# An antibody Fv against a DUF3343 protein

An arginine on one of the target's helices sits at the centre of this site, with a lysine and several acidic residues around the edges. The target is a DUF3343 domain-containing protein from Eubacteriales Family XIII. Incertae Sedis, possibly just one domain of it.

Target sequence: MSRANLEDSFFAMVFSCTTDTIETERTMQKNFKTMIIPTPREISKSCGFAIRFSDVDEEALVQSARGLEVPHALYRLSAKDEGGMRTARLIEDVS

Starting Fv: VH: QVQLQQWGAGLLKPSETLSLTCGVYGESASRKLWSWVRQPPGKRLEWIGEIYNRGITNYHPSLKSRVTISLDMSKNQFSLNLTSVTAADTAVYFCARLHLIPPNSKAPWGQGTLVTVSS VL: DIQMTQSPSFVSASVGDRVTITCRASQGVNNFLAWYQQKPGKAPKLVIYAADDLKSGVPSRFSGSGSGTEFTLTISSLQPEDFATYYCQHSLRSISFGQGTKLEIK

Folding the sequences together gives this model.
Amino acid sequence: MSRANLEDSFFAMVFSCTTDTIETERTMQKNFKTMIIPTPREISKSCGFAIRFSDVDEEALVQSARGLEVPHALYRLSAKDEGGMRTARLIEDVS
Amino acid sequence: QVQLQQWGAGLLKPSETLSLTCGVYGESASRKLWSWVRQPPGKRLEWIGEIYNRGITNYHPSLKSRVTISLDMSKNQFSLNLTSVTAADTAVYFCARLHLIPPNSKAPWGQGTLVTVSS
Amino acid sequence: DIQMTQSPSFVSASVGDRVTITCRASQGVNNFLAWYQQKPGKAPKLVIYAADDLKSGVPSRFSGSGSGTEFTLTISSLQPEDFATYYCQHSLRSISFGQGTKLEIK
Repeated sequence: MSRANLEDSFFAMVFSCTTDTIETERTMQKNFKTMIIPTPREISKSCGFAIRFSDVDEEALVQSARGLEVPHALYRLSAKDEGGMRTARLIEDVS
Repeated sequence: QVQLQQWGAGLLKPSETLSLTCGVYGESASRKLWSWVRQPPGKRLEWIGEIYNRGITNYHPSLKSRVTISLDMSKNQFSLNLTSVTAADTAVYFCARLHLIPPNSKAPWGQGTLVTVSS
Repeated sequence: DIQMTQSPSFVSASVGDRVTITCRASQGVNNFLAWYQQKPGKAPKLVIYAADDLKSGVPSRFSGSGSGTEFTLTISSLQPEDFATYYCQHSLRSISFGQGTKLEIK
């Protein structure tokens, strides 16, 4: 039933190191549906892995992310366009 | 470890502006949500508002028109201004950190400042 | 706004008793829920955060449970130092506190 790939937009959180990604994902999965993914190419950072958040209220995610003490950045990834590309919109960079 | 110390005048007349400052010790105030909370005598805790990195604020709707919370990164301090006070603003005021995500369980509170609005 | 309602408002119990305090939210708050202990003339102290995580240094007789709209704080064997007022607090989008539960020792 789901057309997840065509309609699927999501939030991605990126970190300066993989350890922070893994530890933060374990913490935030208490509140959010999360998975670790390769960092989307539309995000210009060179870090290897990011946290994907699905089925989430943006305001709740932003407020929860502000409880983190580790440097991070939060992005919204659009659904893929006709060319297979997403738009990455920076929501908040907390470096 | 992390400690909050607060100061400011505790006795005000109606229509004056309440002004309190909270110093953050033992860590940088950046990348954290800092809140002001008050507790009228014998009543529940009431959240006033918060400030986040680079001055993003969120205020309780009932106080929004009278409240300003500010962050001074050079002094590692944040402050509360509440204008046009009345007797209803008499309370103990606290600065605190209220947004916590595991493993971070640091929840510092200031020592409290009784603010009395006299007639 | 999300309203937080605690029950009961008062508990009178003896040392060694098991005490349970309930907090209900008018809308789901996921596990953005904390419990505080406050003694007269003092600032509140965090007991539980993220609904069920015990703050470091808090005795293991304290525990939290629940998610969404209904949460409980349990003290498994009440001690004399536990008499205080307890507040729940949500932190989804904004902050609000329950009205408090005063725990008195018989």

All structures and binding effects here are computed by a model, not measured. Residues are numbered sequentially along each chain, not by an antibody scheme. Each trial alters the current lead, initially the starting Fv, and is compared with it.

## Target Arg66 and the flanking sites

Trial 1 combines heavy-chain Y52I + light-chain D53S, and the modelled interface deteriorates sharply. In the current lead, heavy-chain Tyr52 in CDR-H2 rests against target Arg66 and Glu92, while light-chain Asp53 in CDR-L2 forms a salt bridge with target Lys30. The variant gives up an aromatic ring and a charge pair, and has no reliable modelled pose. Either loss could be responsible.

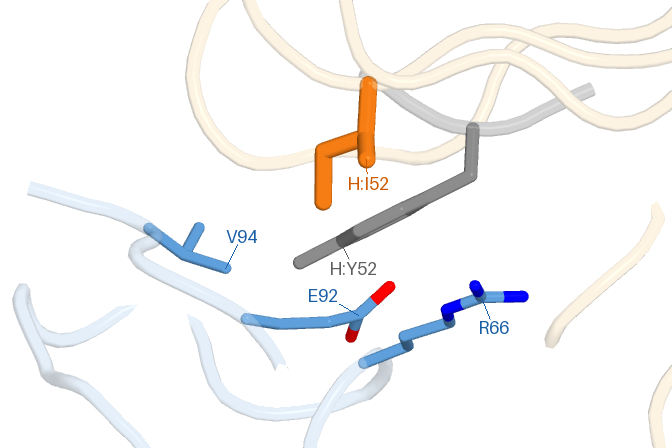
Heavy-chain Y52I beside target Arg66, Glu92 and Val94, with the old side chain gray, the new one orange and target residues blue. Throughout, dashed lines are the polar contacts of just the one model drawn; some don't hold up in repeat predictions, and the text doesn't count them.

In trial 2, light-chain F32H is predicted to bind far worse. Light-chain Phe32 in CDR-L1 nestles against target Asn31, Phe32 and Ser64. With histidine, the model cannot place the Fv with confidence. A smaller, more polar ring is probably a poor partner for the target's phenylalanine.

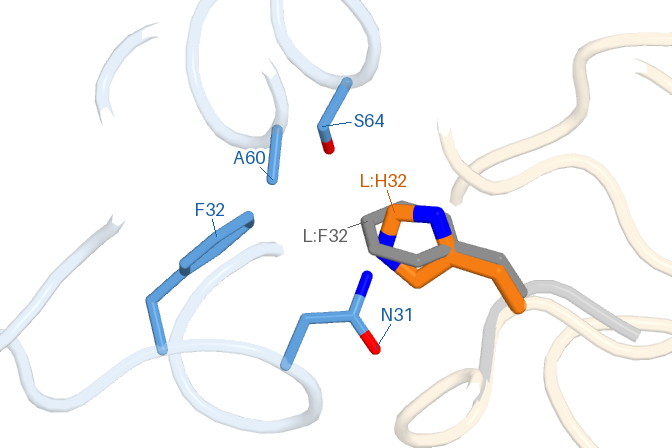
Light-chain F32H near target Asn31, Phe32, Ala60 and Ser64.

Trial 3, heavy-chain L33D, is predicted to impair binding. Heavy-chain Leu33 in CDR-H1 lies against target Arg66. Aspartate might seem a natural match for arginine, yet no dependable pose results. The position likely needs nonpolar contact, and a carboxylate is costly to strip of water.

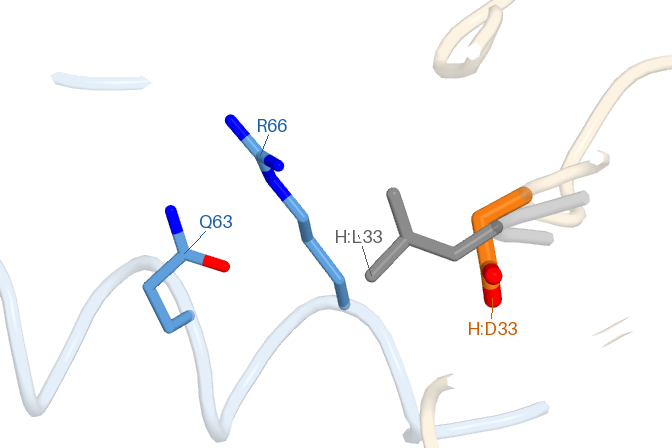
Heavy-chain L33D near target Gln63 and Arg66.

With light-chain R93T in trial 4, predicted binding is about the same. Light-chain Arg93 in CDR-L3 forms a salt bridge with target Asp57 and touches Glu59. Threonine loses the bridge but contacts target Glu59 and Ala60, and gains a backbone hydrogen bond with Gln63. These changes may roughly cancel, and the current lead keeps its arginine.

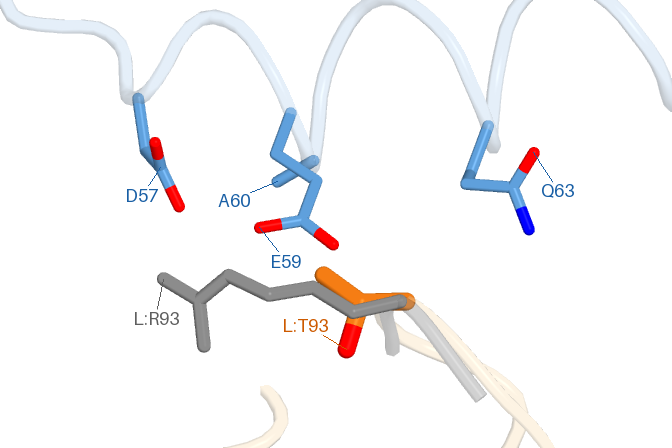
Light-chain R93T among target Asp57, Glu59, Ala60 and Gln63.

Heavy-chain Y52D, in trial 5, is much less likely to bind, by the model. The ring that lay against target Arg66 and Glu92 is gone, and the pose becomes uncertain. Aspartate offers little surface and may be repelled by Glu92. A need for a broad aromatic side chain would fit both this result and trial 1.

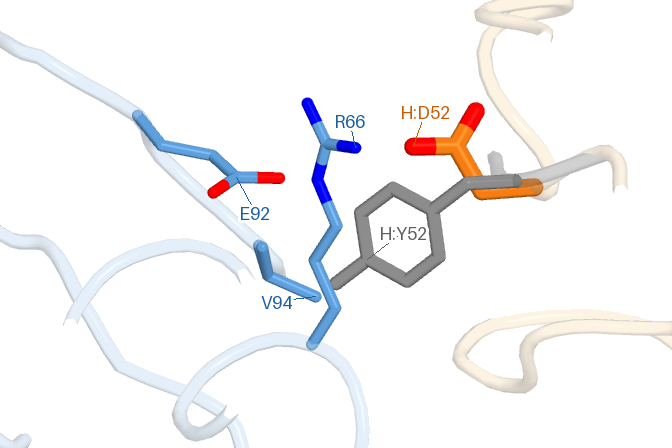
Heavy-chain Y52D near target Arg66, Glu92 and Val94.

Trial 6 joins heavy-chain R97Y + light-chain F32Q and is predicted to impair binding severely. The first swap removes a CDR-H3 salt bridge with target Glu69, and the second removes the ring beside target Asn31, Phe32 and Ser64. No trustworthy pose remains, and the two effects cannot be separated.

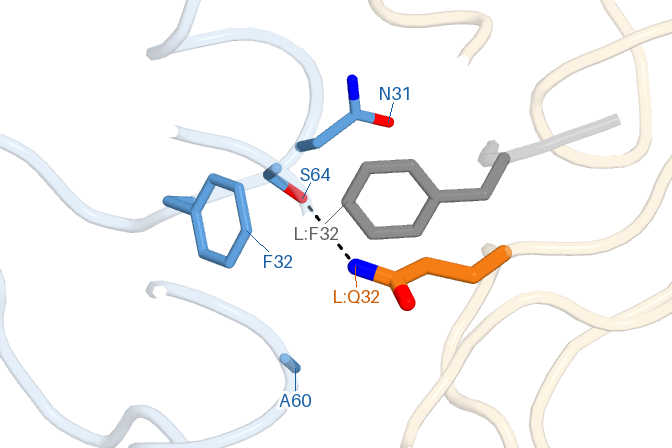
Light-chain F32Q, from trial 6, near target Asn31, Phe32, Ala60 and Ser64.

In trial 7, heavy-chain E27N + light-chain F32Q is predicted to bind worse. Heavy-chain Glu27 in CDR-H1 sits near the like charge of target Glu69, so neutral asparagine could in principle ease repulsion. The pose is again unreliable, however. Loss of light-chain Phe32 is the common thread with trials 2 and 6, making it the likelier cause.

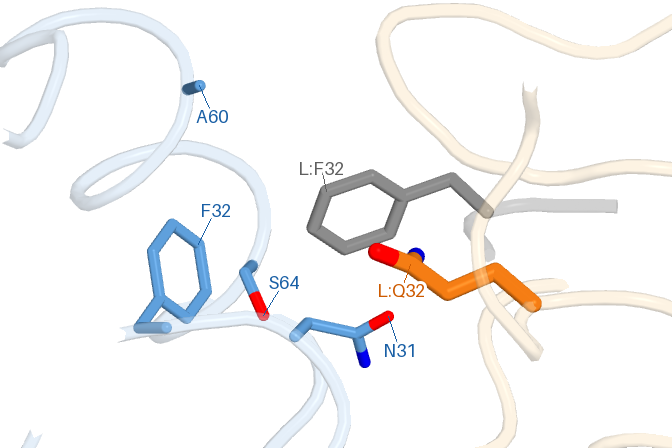
Light-chain F32Q, from trial 7, near target Asn31, Phe32, Ala60 and Ser64.

## Near target Glu69 and Lys30

Trial 8, heavy-chain N104Q + light-chain N31R, leaves the modelled interface about as good as before. Heavy-chain Asn104 in CDR-H3 hydrogen-bonds to target Glu69, and light-chain Asn31 in CDR-L1 has a backbone hydrogen bond with target Asn31. Their longer replacements only graze the target, and heavy-chain Pro102 loses its backbone bond with target Thr27. The contacts do not explain why this costs so little. Neither swap is kept.

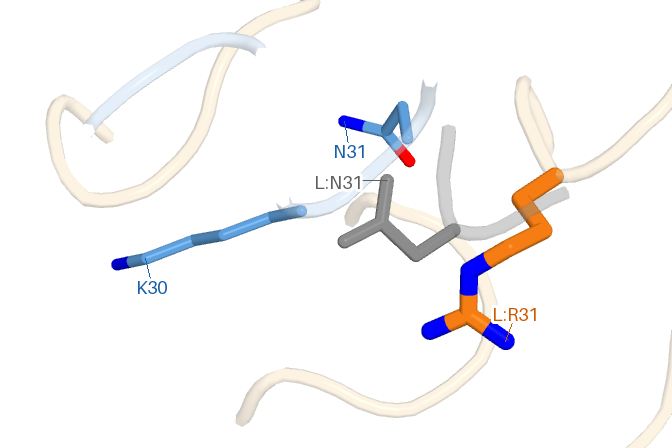
Light-chain N31R beside target Lys30 and Asn31.

The modelled interface deteriorates badly in trial 9, with heavy-chain K32R + L33E. Heavy-chain Lys32 only brushes target Arg66 and Glu69, whereas its neighbour Leu33 sits firmly against Arg66. The variant has no reliable pose. Arginine preserves the lysine's charge, so suspicion falls on the acid replacing leucine, as in trial 3, though that swap is not isolated here.

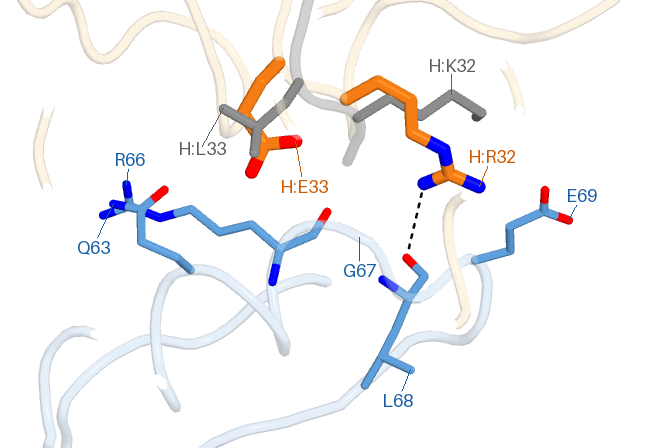
Heavy-chain K32R + L33E near target Gln63, Arg66 and Glu69.

Trial 10 makes light-chain N31H, which is predicted to improve binding. Histidine retains the backbone hydrogen bond with target Asn31, leans against target Lys30 and hydrogen-bonds to that lysine's backbone. Light-chain Ala50 also meets Lys30, although heavy-chain Tyr52 loses touch with target Glu92. A compact polar ring seems to fit where asparagine offers less surface and arginine makes only glancing contact. This design becomes the current lead.

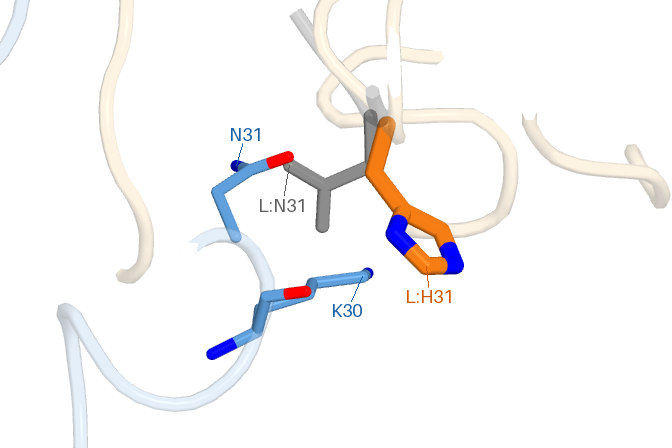
Light-chain N31H beside target Lys30 and Asn31.

## The acidic patch and the target's C-terminus

Light-chain R93M, in trial 11, is less likely to bind, by the model. In the current lead, light-chain Arg93 forms salt bridges with target Asp57 and Glu59. Methionine touches target Glu59 and Ala60 but bonds with neither acid, and heavy-chain Asn104 loses its hydrogen bond to target Glu69. Unlike threonine, methionine gains no backbone bond with target Gln63, which may be why it fares worse.

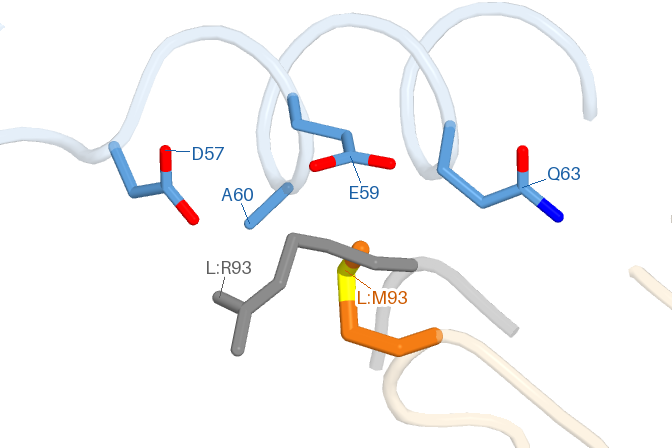
Light-chain R93M among target Asp57, Glu59, Ala60 and Gln63.

Trial 12 pairs heavy-chain S30R + light-chain R93Y, and the modelled interface improves greatly. Heavy-chain Ser30 in CDR-H1 has no lasting target contact, whereas arginine reaches the backbone of target Ser95, at the C-terminus, with a hydrogen bond. Light-chain Tyr93 gives up the salt bridges but hydrogen-bonds to target Asp57, lies across Asp57, Glu59 and Ala60, and makes a backbone bond with Gln63. Both swaps add plausible interactions, so neither can be credited alone. Both enter the current lead.

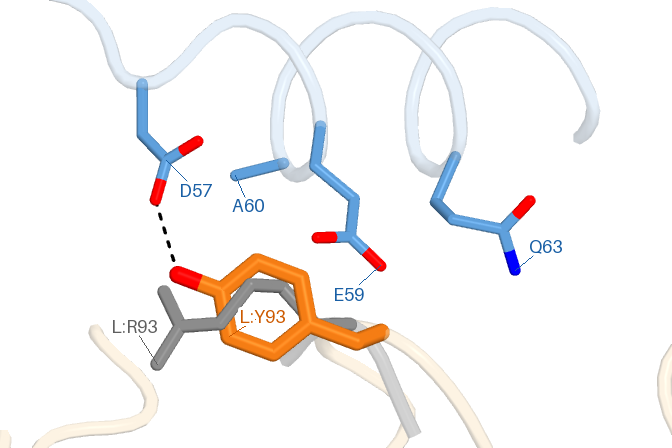
Light-chain R93Y among target Asp57, Glu59, Ala60 and Gln63.

In trial 13, light-chain Y93F is predicted to bind worse. Phenylalanine still covers target Asp57, Glu59 and Ala60, but the hydrogen bond to Asp57 and the backbone bond with Gln63 both disappear. Only a hydroxyl has been removed, which suggests that this acidic patch needs polar bonding as well as shape.

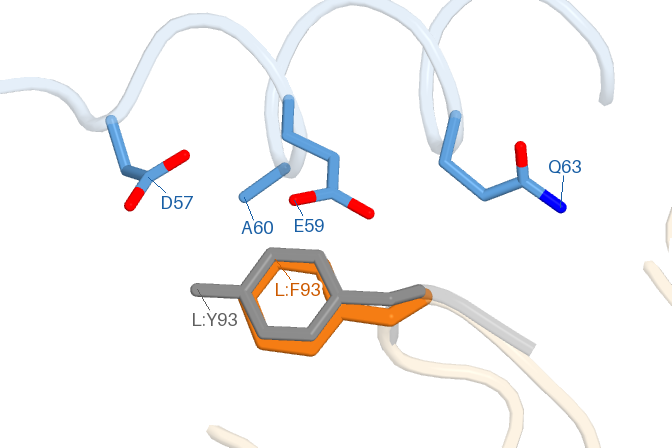
Light-chain Y93F among target Asp57, Glu59, Ala60 and Gln63.

Heavy-chain N53Q, in trial 14, is more likely to bind, by the model. This CDR-H2 position only skims target Val94, both before and after the amide side chain grows by one carbon. The contacts offer no explanation for the gain. The swap joins the current lead.

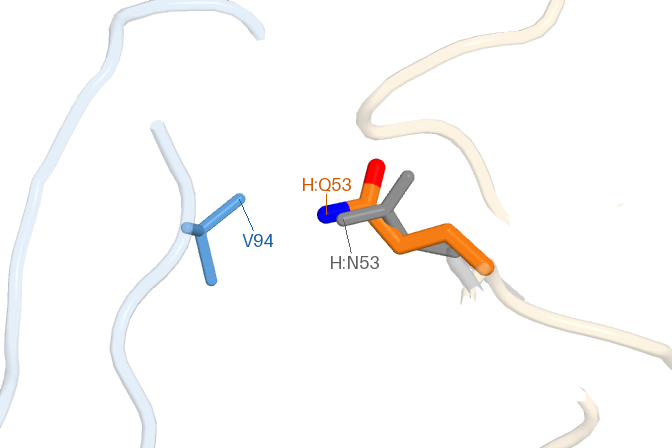
Heavy-chain N53Q near target Val94.

Trial 15, light-chain L92F, is predicted to impair binding. Light-chain Leu92 in CDR-L3 hardly meets target Ala60. Phenylalanine presses against it, and heavy-chain His99 gains contact with target Gln63, but light-chain Tyr93 no longer lies against target Asp57. The added bulk may nudge that tyrosine out of its preferred position.

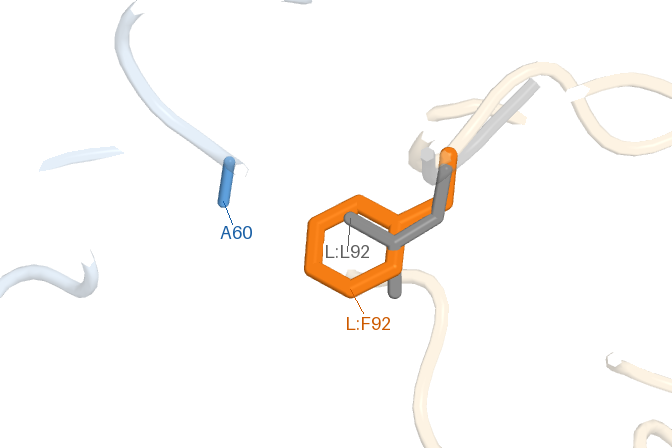
Light-chain L92F beside target Ala60.

## CDR-H3

Predicted binding hardly changes with heavy-chain P102T in trial 16. Proline makes a backbone hydrogen bond with target Thr27, while threonine only grazes target Thr27 and Leu68. The bond from heavy-chain Asn104 to target Glu69 also goes. As in trial 8, these bonds appear dispensable. The current lead keeps proline.

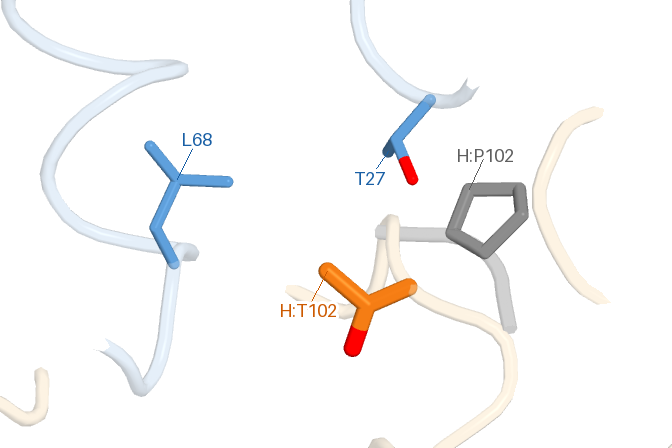
Heavy-chain P102T near target Thr27 and Leu68.

Trial 17 makes heavy-chain R97N, and the modelled interface is neither better nor worse. Arginine touches target Glu69 and forms a salt bridge with it, whereas asparagine makes no sustained target contact. Heavy-chain Lys32 and Lys106 now pair with Glu69 and probably compensate. The loss of this bridge alone is therefore an unlikely explanation for trial 6. The swap is not adopted.

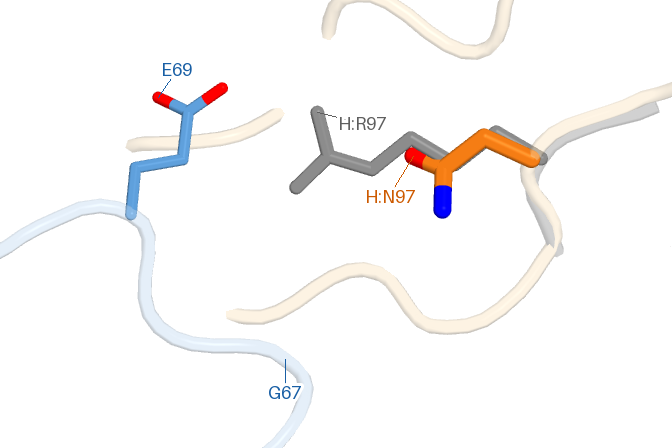
Heavy-chain R97N near target Gly67 and Glu69.

## The whole interface

The best design overall comes from trial 14 and carries heavy-chain S30R + N53Q and light-chain N31H + R93Y. It is predicted to bind far better than the starting Fv, and its interface is modelled with confidence.

Final Fv: VH: QVQLQQWGAGLLKPSETLSLTCGVYGESARRKLWSWVRQPPGKRLEWIGEIYQRGITNYHPSLKSRVTISLDMSKNQFSLNLTSVTAADTAVYFCARLHLIPPNSKAPWGQGTLVTVSS VL: DIQMTQSPSFVSASVGDRVTITCRASQGVNHFLAWYQQKPGKAPKLVIYAADDLKSGVPSRFSGSGSGTEFTLTISSLQPEDFATYYCQHSLYSISFGQGTKLEIK

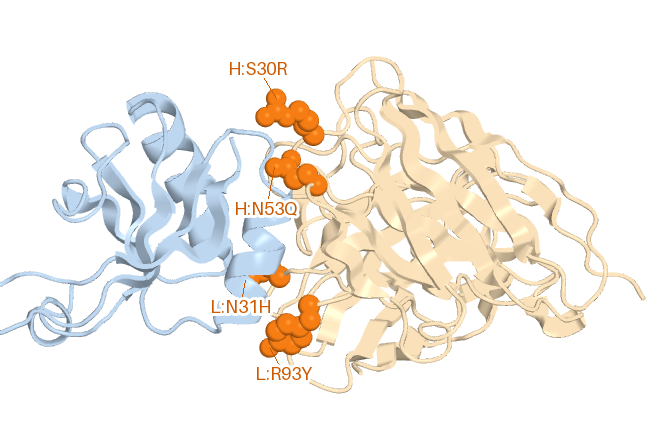
The final complex, with the target pale blue, the binder pale orange and side chains that differ from the start shown as orange spheres.

The predictions favor an aromatic and nonpolar core. Heavy-chain Tyr52 and Leu33 cover target Arg66, and light-chain Phe32 meets target Asn31, Phe32 and Ser64. Heavy-chain Ile56 and Ile101 add nonpolar contact, though neither is varied in these trials.

At the edges, the predictions favor side chains that offer both surface and hydrogen bonds: light-chain His31 against target Lys30, and light-chain Tyr93 across target Asp57, Glu59 and Ala60. Heavy-chain Arg30 reaches target Ser95 but is only tested together with that tyrosine, and heavy-chain Gln53 is preferred for no evident reason. Light-chain Asp52 and Asp53 pair with target Lys30, while target Glu69 seems content with a nearby positive charge from more than one position.

By the model, the things to avoid are acids at heavy-chain positions 33 and 52 despite the neighbouring target arginine, polar replacements for light-chain Phe32, purely nonpolar side chains at light-chain position 93, and a bulky ring at light-chain position 92.